The target was a ParB/RepB/Spo0J family partition protein from Lachnospiraceae, possibly a single domain of it. The binder was an antibody Fv.

Target sequence: MINENLMCPSAHNEPGTGSVLVKLEELHSFKEHPFKVERNQELFELRRSIEQEGILVPLLVRKNPYGDGYEIIAGHRRKEAALWAGLENAPVMIRELNNEQAIIAMVDSVRP

Starting binder: VH: QVQLQESGPGLVAPSQSLSITCTVSGFSLSIGLINWVRQPPGKGLEWLGMILVDGTTYYNSALKSRLSISKDNSKSQVFLKMNSLHTDDTARYYCARIHLSDRTYWGQGTTVTVSS VL: DIVLTQSPASLSASVGETVTITCRASGNIYVALAWYQQKQGKSPQLLVYYADKLADGVPSRFSGSGSGTQYSLKINSLQPDDFGSYYCQHDLGDPETFGGGTKLEIK

Predicted starting complex, target first:
């Protein structure tokens, strides 16, 4: 199927508030609190949803302070499901956060 | 059209290492969702491991200590390395882009014989 | 790890017959199951995904069904080209595994 090879990723900046598309290979797990995401029923259902509708809620990221790319603040499960679904890009919201602010944002993102 | 082609050593001595290259064509972007599967003569399929777009790897737990999967996007290649070979590792080795959908593609496979 | 058990291991049938191959999982796999056909000397080819969805180009005489721990592949009105080996596979959990296979031979 040619379609899956033509799902070309492009970062697209929207003025003001837009999410942008970022290659999944540029997204890194939050280093200070690495996450383990299991391929269970819940993740499988998220993968199926992503295959049908894409990622509807952008991941929250910051510029990676330890190298190239971005560090995920919120959305580790969405990244894992997207990888499993065979996507090459994900929509992200880039925030400027120092280390303390990033930890606080990450802790808040895992609360209900 | 996505195509996969395996290239391996053919014959390897026991206790040595196996290296197989999977060349992927028809992919204009980062390589991902590539699985390695082997099939001993007359036997069934055995999943060995996989590599995702971001370089994350998963391995068959029974073989994990001997396996390494890596990739090079610039060469459109995925690599399988297996250490400490036994004659039981004699098999046809496949690379495959396995997706639980109609976007699954298999290479032709390459036969590796482990023999003194 | 979830183990898949296929039955029968081998099966003889005539052209025109209908056959059913089963795959039982050691735990619930929530339709995360595929069926593959492998002809002698060839690579496996996807037939069915998500337990009951036919892959592109697969004839409608093939059908998959099941849920939970029990799944089946049915082949109606066998054609000469249908003889070969069949494997189920799940991809829920780690690692992804295949069933032991079913060899379908002409009677």
């Amino acid at each position: 199927m040619i379609n899956e090879n033509l799902m070309c990723p492009s970062a697209h900046n929207e003025p003001g508030t837009g999410s942008v598309l970022v290659k999944l290979e540029e997204l890194h797990s939050f280093k200070e609190h690495p996450f383990k995401v299991e391929r269970n029923q819940e993740l499988f259902e998220l993968r199926r949803s992503i295959e049908q509708e894409g990622i509807l809620v952008p991941l929250l990221v910051r510029k990676n302070p330890y190298g190239d790319g971005y560090e995920i603040i919120a959305g580790h499960r969405r990244k894992e499901a997207a990888l499993w679904a065979g996507l090459e890009n994900a929509p992200v919201m880039i925030r400027e956060l120092n280390n303390e602010q990033a930890i606080i944002a990450m802790v808040d993102s895992v609360r209900p | 059209q996505v195509q996969l082609q395996e290239s391996g050593p053919g014959l390897v001595a026991p206790s040595q290492s196996l290296s197989i290259t999977c060349t992927v064509s028809g992919f204009s972007l980062s390589i991902g969702l590539i699985n390695w599967v082997r099939q001993p003569p007359g036997k069934g399929l055995e999943w060995l491991g996989m590599i995702l777009v971001d370089g994350t790897t998963y391995y068959n737990s029974a073989l994990k200590s001997r396996l390494s999967i890596s990739k090079d996007n610039s060469k459109s290649q995925v690599f399988l390395k297996m250490n400490s070979l036994h004659t039981d590792d004699t098999a046809r080795y496949y690379c495959a882009r396995i997706h639980l959908s109609d976007r699954t593609y298999w290479g032709q496979g390459t036969t590796v014989t482990v023999s003194s | 790890d979830i183990v898949l058990t296929q039955s029968p291991a081998s099966l003889s049938a005539s052209v025109g017959e209908t056959v059913t191959i089963t795959c039982r999982a050691s735990g619930n796999i929530y339709v995360a199951l595929a069926w593959y056909q492998q002809k002698q000397g060839k690579s496996p080819q996807l037939l069915v995904y998500y337990a009951d969805k036919l892959a592109d180009g697969v004839p409608s005489r093939f059908s998959g069904s099941g849920s939970g721990t029990q799944y089946s592949l049915k082949i109606n009105s066998l054609q000469p080209d249908d003889f070969g080996s069949y494997y189920c596979q799940h991809d829920l959990g780690d690692p992804e595994t295949f069933g032991g296979g079913t060899k379908l031979e002409i009677k």

The site comprised helical residues (L24, E25, Q41, F44, R47, R48, E51, K79, L83–A85), loop residues (R39, N40, G86–E88) and K23 on a strand. Below, H: and L: mark the binder's heavy and light chains, numbered sequentially along each, and target residues have no prefix. All structures and effects on binding were computed, and none was tested experimentally. Each trial edited the parent sequence, meaning the best design so far, and was compared with it.

## Trial 1

L:V31D replaced a CDR-L1 valine that only grazed R48. Predicted binding was essentially unaffected, and the parent sequence was kept. The aspartate also just brushed R48 and formed no salt bridge, so the new charge apparently went unused.

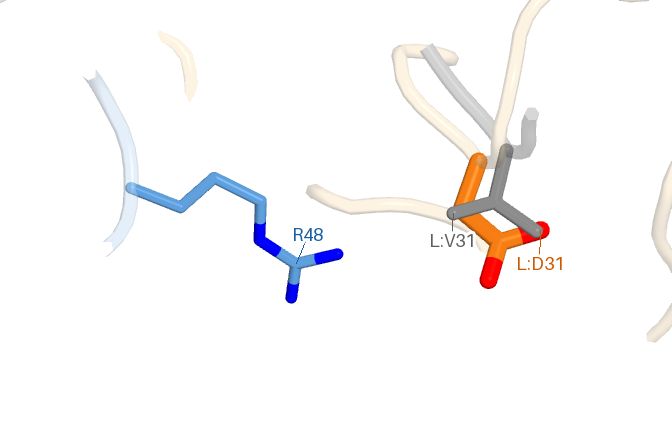
L:V31D beside R48, with the old side chain in gray, the new one in orange and the target's residues in blue. In every panel, a dashed line is a polar contact in that particular model; only those that persist from model to model count as bonds in the text.

## Trial 2

H:L52I changed a CDR-H2 leucine that rested against L83. The computed binding call was a loss, and the edit was dropped. The isoleucine lay against E51 instead, while H:D54 lost its packing with E25 and L83. Branching closer to the backbone may have unseated the loop from this hydrophobic patch.

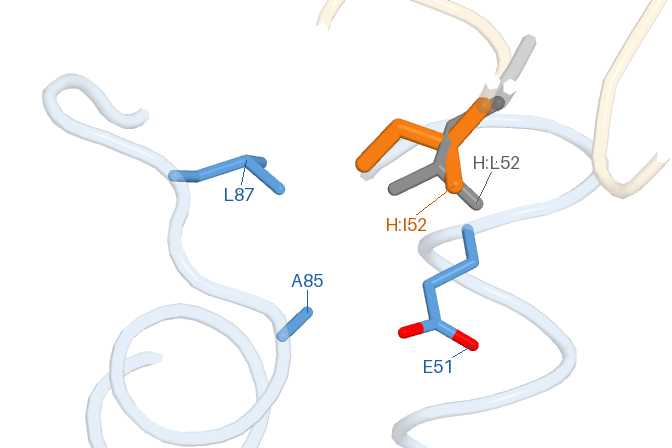
H:L52I near E51, A85 and L87, with the old binder laid onto the new pose.

## Trial 3

H:L52F returned to the same leucine next to L83. The edit was predicted to be favorable for binding and entered the parent sequence. Phenylalanine kept the L83 contact and also reached W84. Its flat ring probably covered more of the nonpolar surface than leucine could.

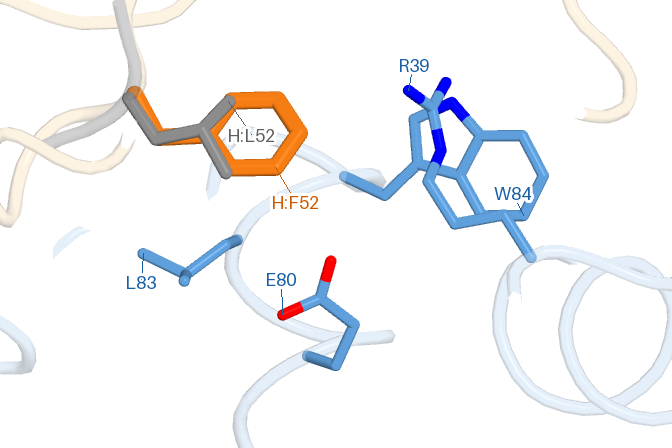
H:L52F with R39, E80, L83 and W84.

## Trial 4

H:D54Y + L:Y50H altered both chains. The CDR-H2 aspartate had a salt bridge with K79 and touched E25 and L83; the CDR-L2 tyrosine lay against F44 and R48 and hydrogen-bonded to E51. The pair made the modeled Fv bind far worse and was discarded. No reliable complex emerged. Losing the salt bridge or shrinking the aromatic ring could each have been responsible.

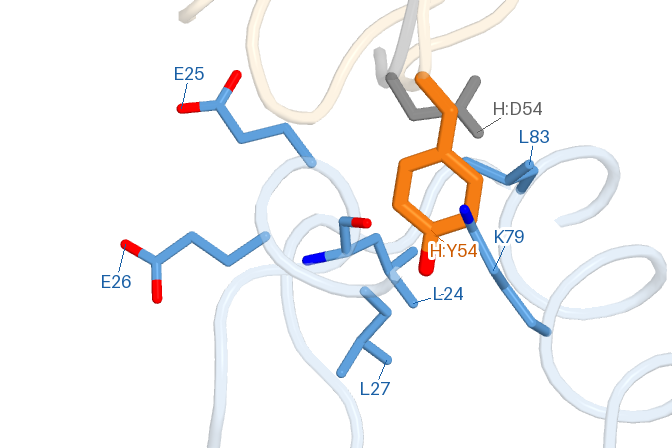
H:D54Y near E25, K79 and L83, with the variant laid onto the parent's pose.

## Trial 5

H:S30D + H:Y58L replaced a CDR-H1 serine hydrogen-bonded to E25 and a CDR-H2 tyrosine that touched R39 and hydrogen-bonded to E80. Predicted binding suffered greatly, so the parent sequence stood. The variant could not be placed with confidence. An aspartate near E25 and E88 might have been repelled, but its effect was not separated from that of the leucine.

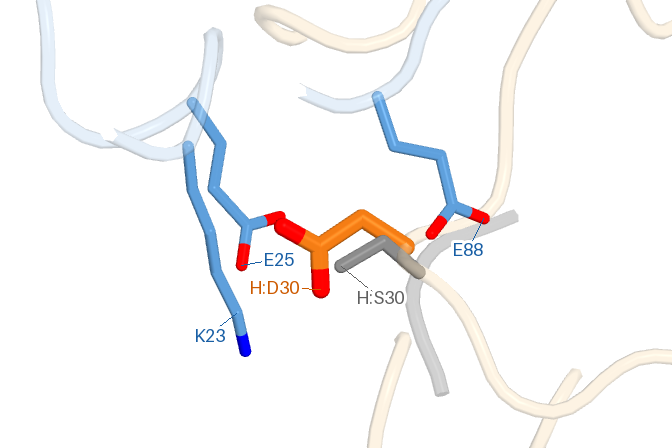
H:S30D near K23, E25 and E88, with the variant laid onto the parent's pose.

## Trial 6

H:S30Y + H:L33I + H:H99Y changed the serine bonded to E25, a CDR-H1 leucine against G86, and a CDR-H3 histidine hydrogen-bonded to E51 and the A85 backbone. The computed call was a large loss, and none was kept.

The pose shifted. H:Y30 only skimmed E25, H:I33 met W84, and H:Y99 lay along W84, A85 and G86 without the histidine's hydrogen bonds. H:S28 and H:I31 picked up E25, but H:F52 left L83. The bulkier tyrosines may have pushed the heavy chain out of register.

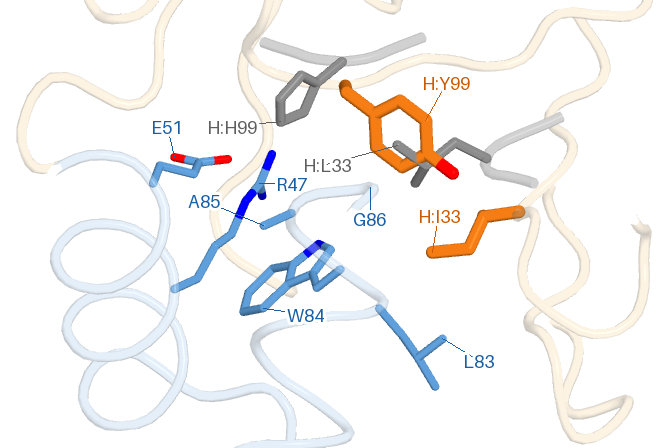
H:H99Y and H:L33I with R47, E51, L83, W84, A85 and G86.

## Trial 7

H:L29R + L:Y30G + L:L92G replaced a CDR-H1 leucine that by now had no consistent target contact, a CDR-L1 tyrosine against Q41, and a CDR-L3 leucine against N40 and F44. The combination was favorable for predicted binding and became the parent sequence.

H:R29 formed a salt bridge with E88. L:G30 scarcely reached Q41, but the L:G92 backbone hydrogen-bonded to it, and L:V31 settled against F44 and R48. Hydrogen bonds from H:H99 to E51 and from L:G93 to R39 were lost. Charge pairing and a closer approach by the trimmed light-chain loops may both have helped, though no edit was isolated.

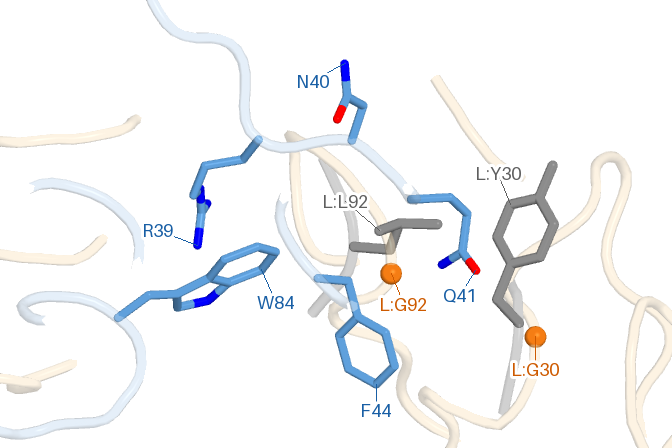
L:L92G and L:Y30G with R39, N40, Q41, F44 and W84.

## Trial 8

H:S30K + H:D54A + L:G92T changed the serine now bonded to both E25 and E88, the aspartate paired with K79, and the glycine whose backbone held Q41. The Fv was expected to bind far worse, and the edits were set aside. Modeling gave no trustworthy pose. Alanine could not pair with K79 and threonine may have crowded CDR-L3, but the cause remained unresolved.

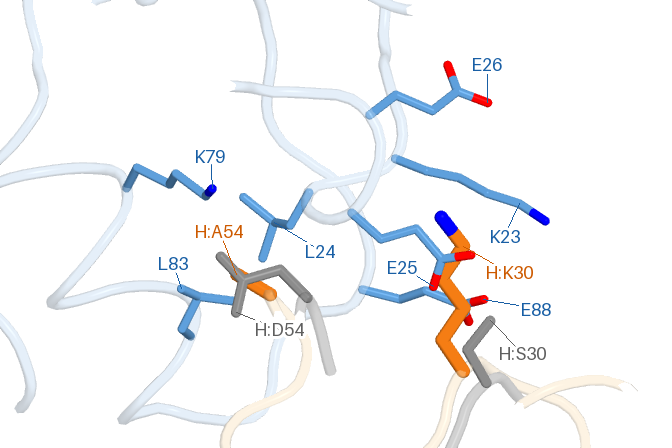
H:D54A and H:S30K near K23, E25, K79, L83 and E88, with the variant laid onto the parent's pose.

## Trial 9

H:L33S replaced the leucine lying against W84 and G86. Predicted binding suffered badly, and the leucine stayed. Serine made no lasting target contact, H:S30 lost its bond to E25, and H:F52 lost a contact with E80. The small polar side chain likely left a gap that loosened the neighboring loops.

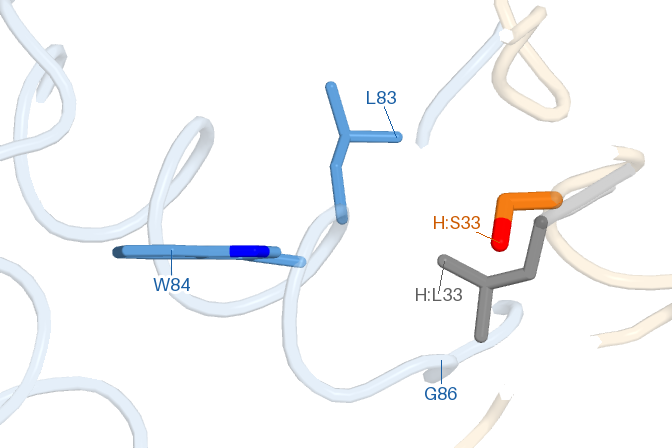
H:L33S with L83, W84 and G86.

## Trial 10

H:Y58T + H:L100R replaced the tyrosine contacting R39 and E80 and a CDR-H3 leucine at the edge of R47. The computed binding call was a gain, and both edits were carried forward.

H:T58 only grazed R39, and H:R100 stayed marginal to R47. Elsewhere, H:F52 gained R39 while leaving E80, and L:E96 hydrogen-bonded to W84. H:L33 lost W84, and L:D94 lost a backbone bond to R39. The edited residues' own contacts did not explain the gain, which may have come from this rearrangement.

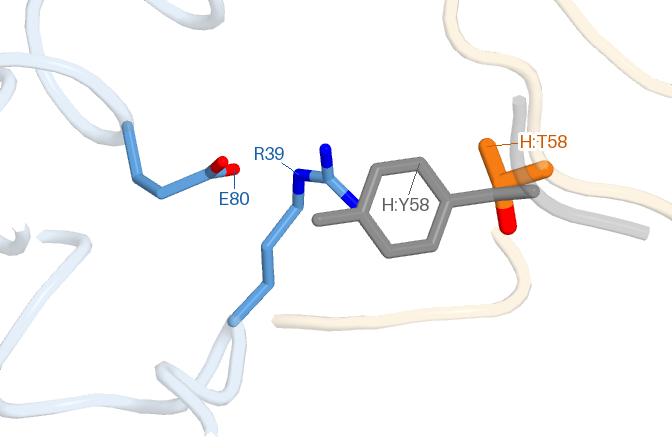
H:Y58T with R39 and E80.

## Trial 11

H:D54E + H:D102T + L:A32K changed the partner of K79, a CDR-H3 aspartate without a stable target contact, and a CDR-L1 alanine against F44. The set was strongly unfavorable for predicted binding and was not kept. No dependable pose was found. Glutamate preserved the charge but added length, and lysine put a long, charged side chain beside F44; either might have spoiled the fit.

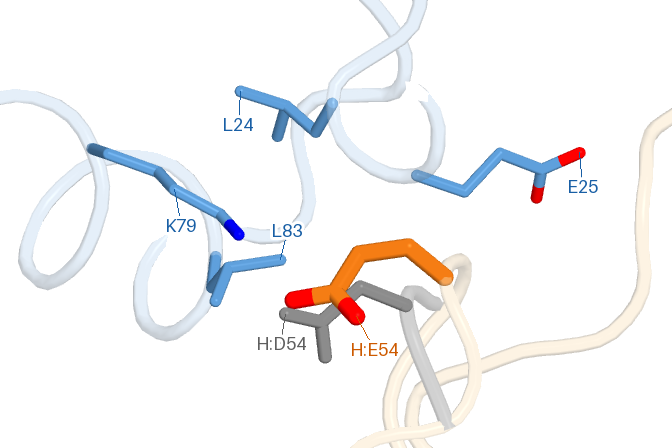
H:D54E near L24, E25, K79 and L83, with the variant laid onto the parent's pose.

## Trial 12

H:L33S was tried on the newer parent sequence, where the leucine rested only on G86. It made the modeled Fv bind worse and was dropped. Serine lightly brushed L83 and G86. CDR-H3 gained contacts along A85, G86 and L87, but H:R29 and H:S30 lost some of their hold on E88, and H:V53 left L24. As in trial 9, the leucine's bulk seemed to support the surrounding contacts.

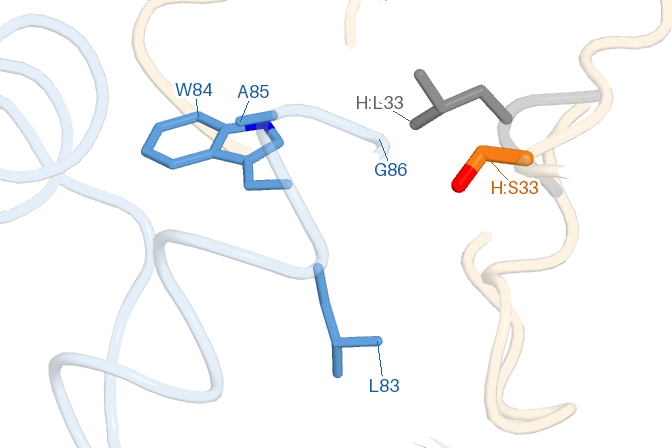
H:L33S with L83, W84, A85 and G86.

## Trial 13

H:S30R + H:R100W replaced the serine hydrogen-bonded to E88 and the arginine at the fringe of R47. Predicted binding was about the same, so the parent sequence was retained.

H:R30 formed salt bridges with E25 and E88 and a hydrogen bond to N89, but came close to the like-charged K23. H:W100 remained peripheral. L:D94 regained its backbone bond to R39, while L:E96 lost W84. Repulsion and the cost of stripping water from charged groups may have offset the new bridges.

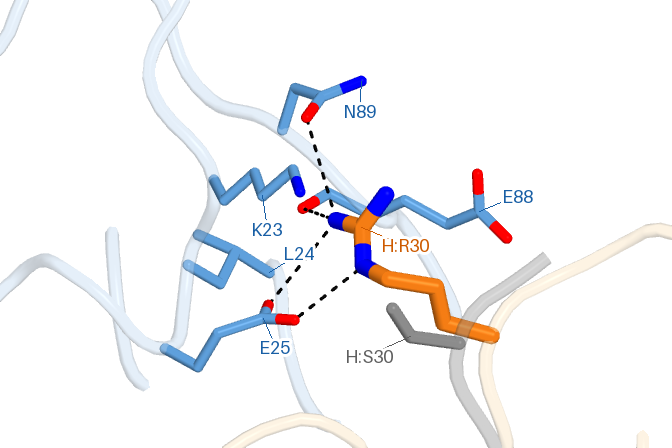
H:S30R with K23, L24, E25, E88 and N89.

## Trial 14

H:F52I replaced the ring that spanned R39, L83 and W84. The computed call was a heavy loss, and phenylalanine stayed. Isoleucine retained only L83. Contacts of H:V53 with L24, L:Y50 with R47 and L:E96 with W84 also disappeared. Together with trials 2 and 3, this suggested that the ring's reach helped seat both chains.

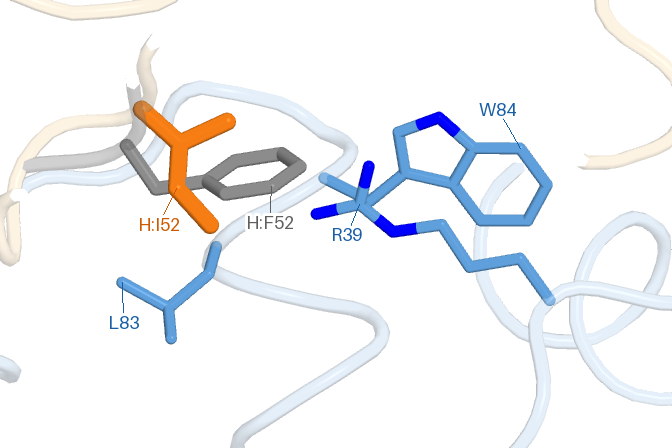
H:F52I with R39, L83 and W84.

## Trial 15

H:R100H + L:G30D changed residues that lay just within reach of R47 and Q41, respectively. The pair was predicted to be unfavorable for binding and was discarded.

H:H100 hydrogen-bonded to E51, and the L:D91 backbone to R47. L:D30 bonded to Q41 but sat near the like-charged E45. Meanwhile L:I29 lost Q41, L:V31 lost F44 and L:E96 lost W84. Repulsion and disturbed light-chain packing may have outweighed the new bonds.

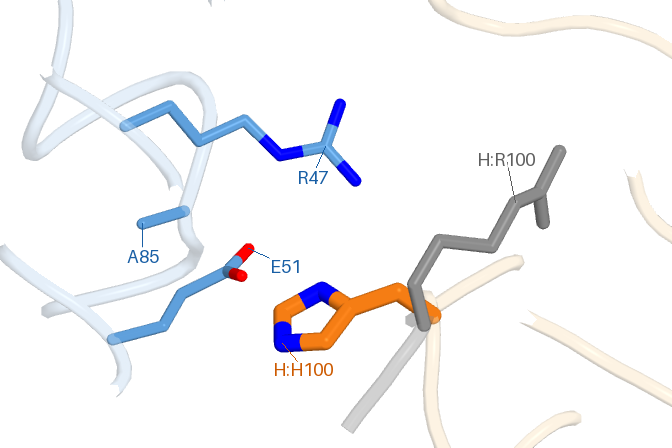
H:R100H with R47, E51 and A85.

## Trial 16

H:F52W + L:V31Y enlarged the phenylalanine against R39, L83 and W84 and the valine against F44 and R48. The Fv was expected to bind far worse, and neither edit was kept.

Tryptophan touched the same residues as phenylalanine, whereas L:Y31 only skimmed Q41, F44 and R48. A backbone bond to Q41 moved from L:I29 to L:G30, and L:E96 lost W84. The tyrosine may have been too large to sit closely, though a cost from tryptophan could not be excluded.

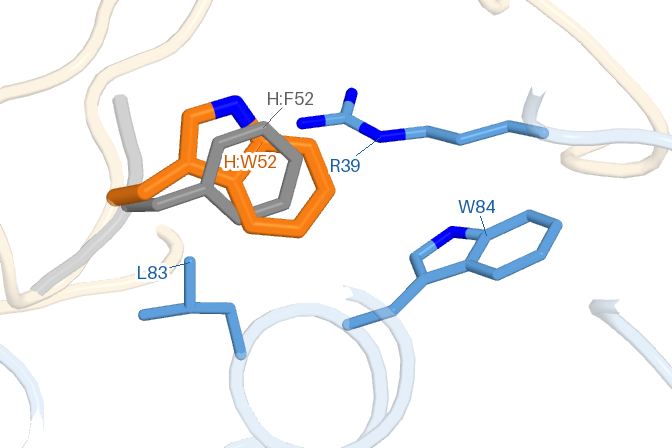
H:F52W with R39, L83 and W84.

## The resulting design

The best design came from trial 10 and carried H:L29R + H:L52F + H:Y58T + H:L100R + L:Y30G + L:L92G. It was predicted to bind far better than the start, with a confidently modeled interface.

Final binder: VH: QVQLQESGPGLVAPSQSLSITCTVSGFSRSIGLINWVRQPPGKGLEWLGMIFVDGTTTYNSALKSRLSISKDNSKSQVFLKMNSLHTDDTARYYCARIHRSDRTYWGQGTTVTVSS VL: DIVLTQSPASLSASVGETVTITCRASGNIGVALAWYQQKQGKSPQLLVYYADKLADGVPSRFSGSGSGTQYSLKINSLQPDDFGSYYCQHDGGDPETFGGGTKLEIK

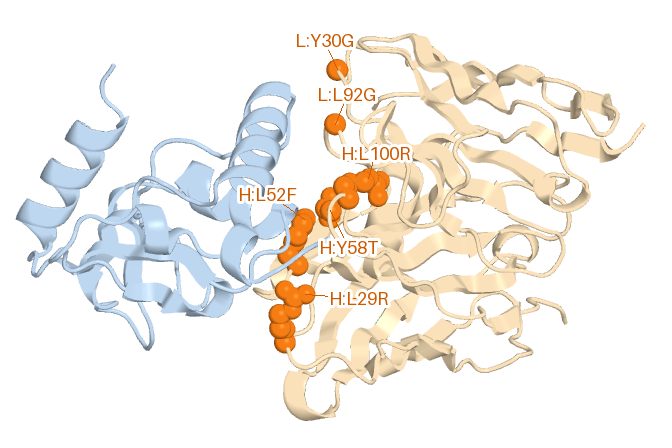
The whole final complex, with the target in pale blue, the binder in pale orange and side chains that differ from the start as orange spheres.

## What the predictions favored

The clearest preferences, from single edits, were phenylalanine at H:52, covering R39, L83 and W84, and leucine at H:33 beside G86. Isoleucine at the first position and serine at the second were disfavored in both backgrounds tried.

Around this core, the favored design placed H:R29 and H:S30 at E88, H:V53 at L24, and H:H99 at the A85 backbone. Aspartates at H:54, L:91 and L:94 paired with K79, R47 and R39, and L:E96 hydrogen-bonded to W84. Every variant that changed H:D54 lost a reliable pose, although each also carried other edits.

Along the Q41–R48 helix, the predictions favored compact residues: glycines at L:30 and L:92, with light-chain backbone bonds to Q41, and L:V31 and L:A32 against F44. L:Y50 added aromatic packing with F44 and R48 and hydrogen bonds to R47 and E51. Combined edits argued more tentatively against bulk at L:31, L:32 and L:92, and against acidic residues facing E25, E88 or E45. Extra polar contacts alone did not ensure better predicted binding.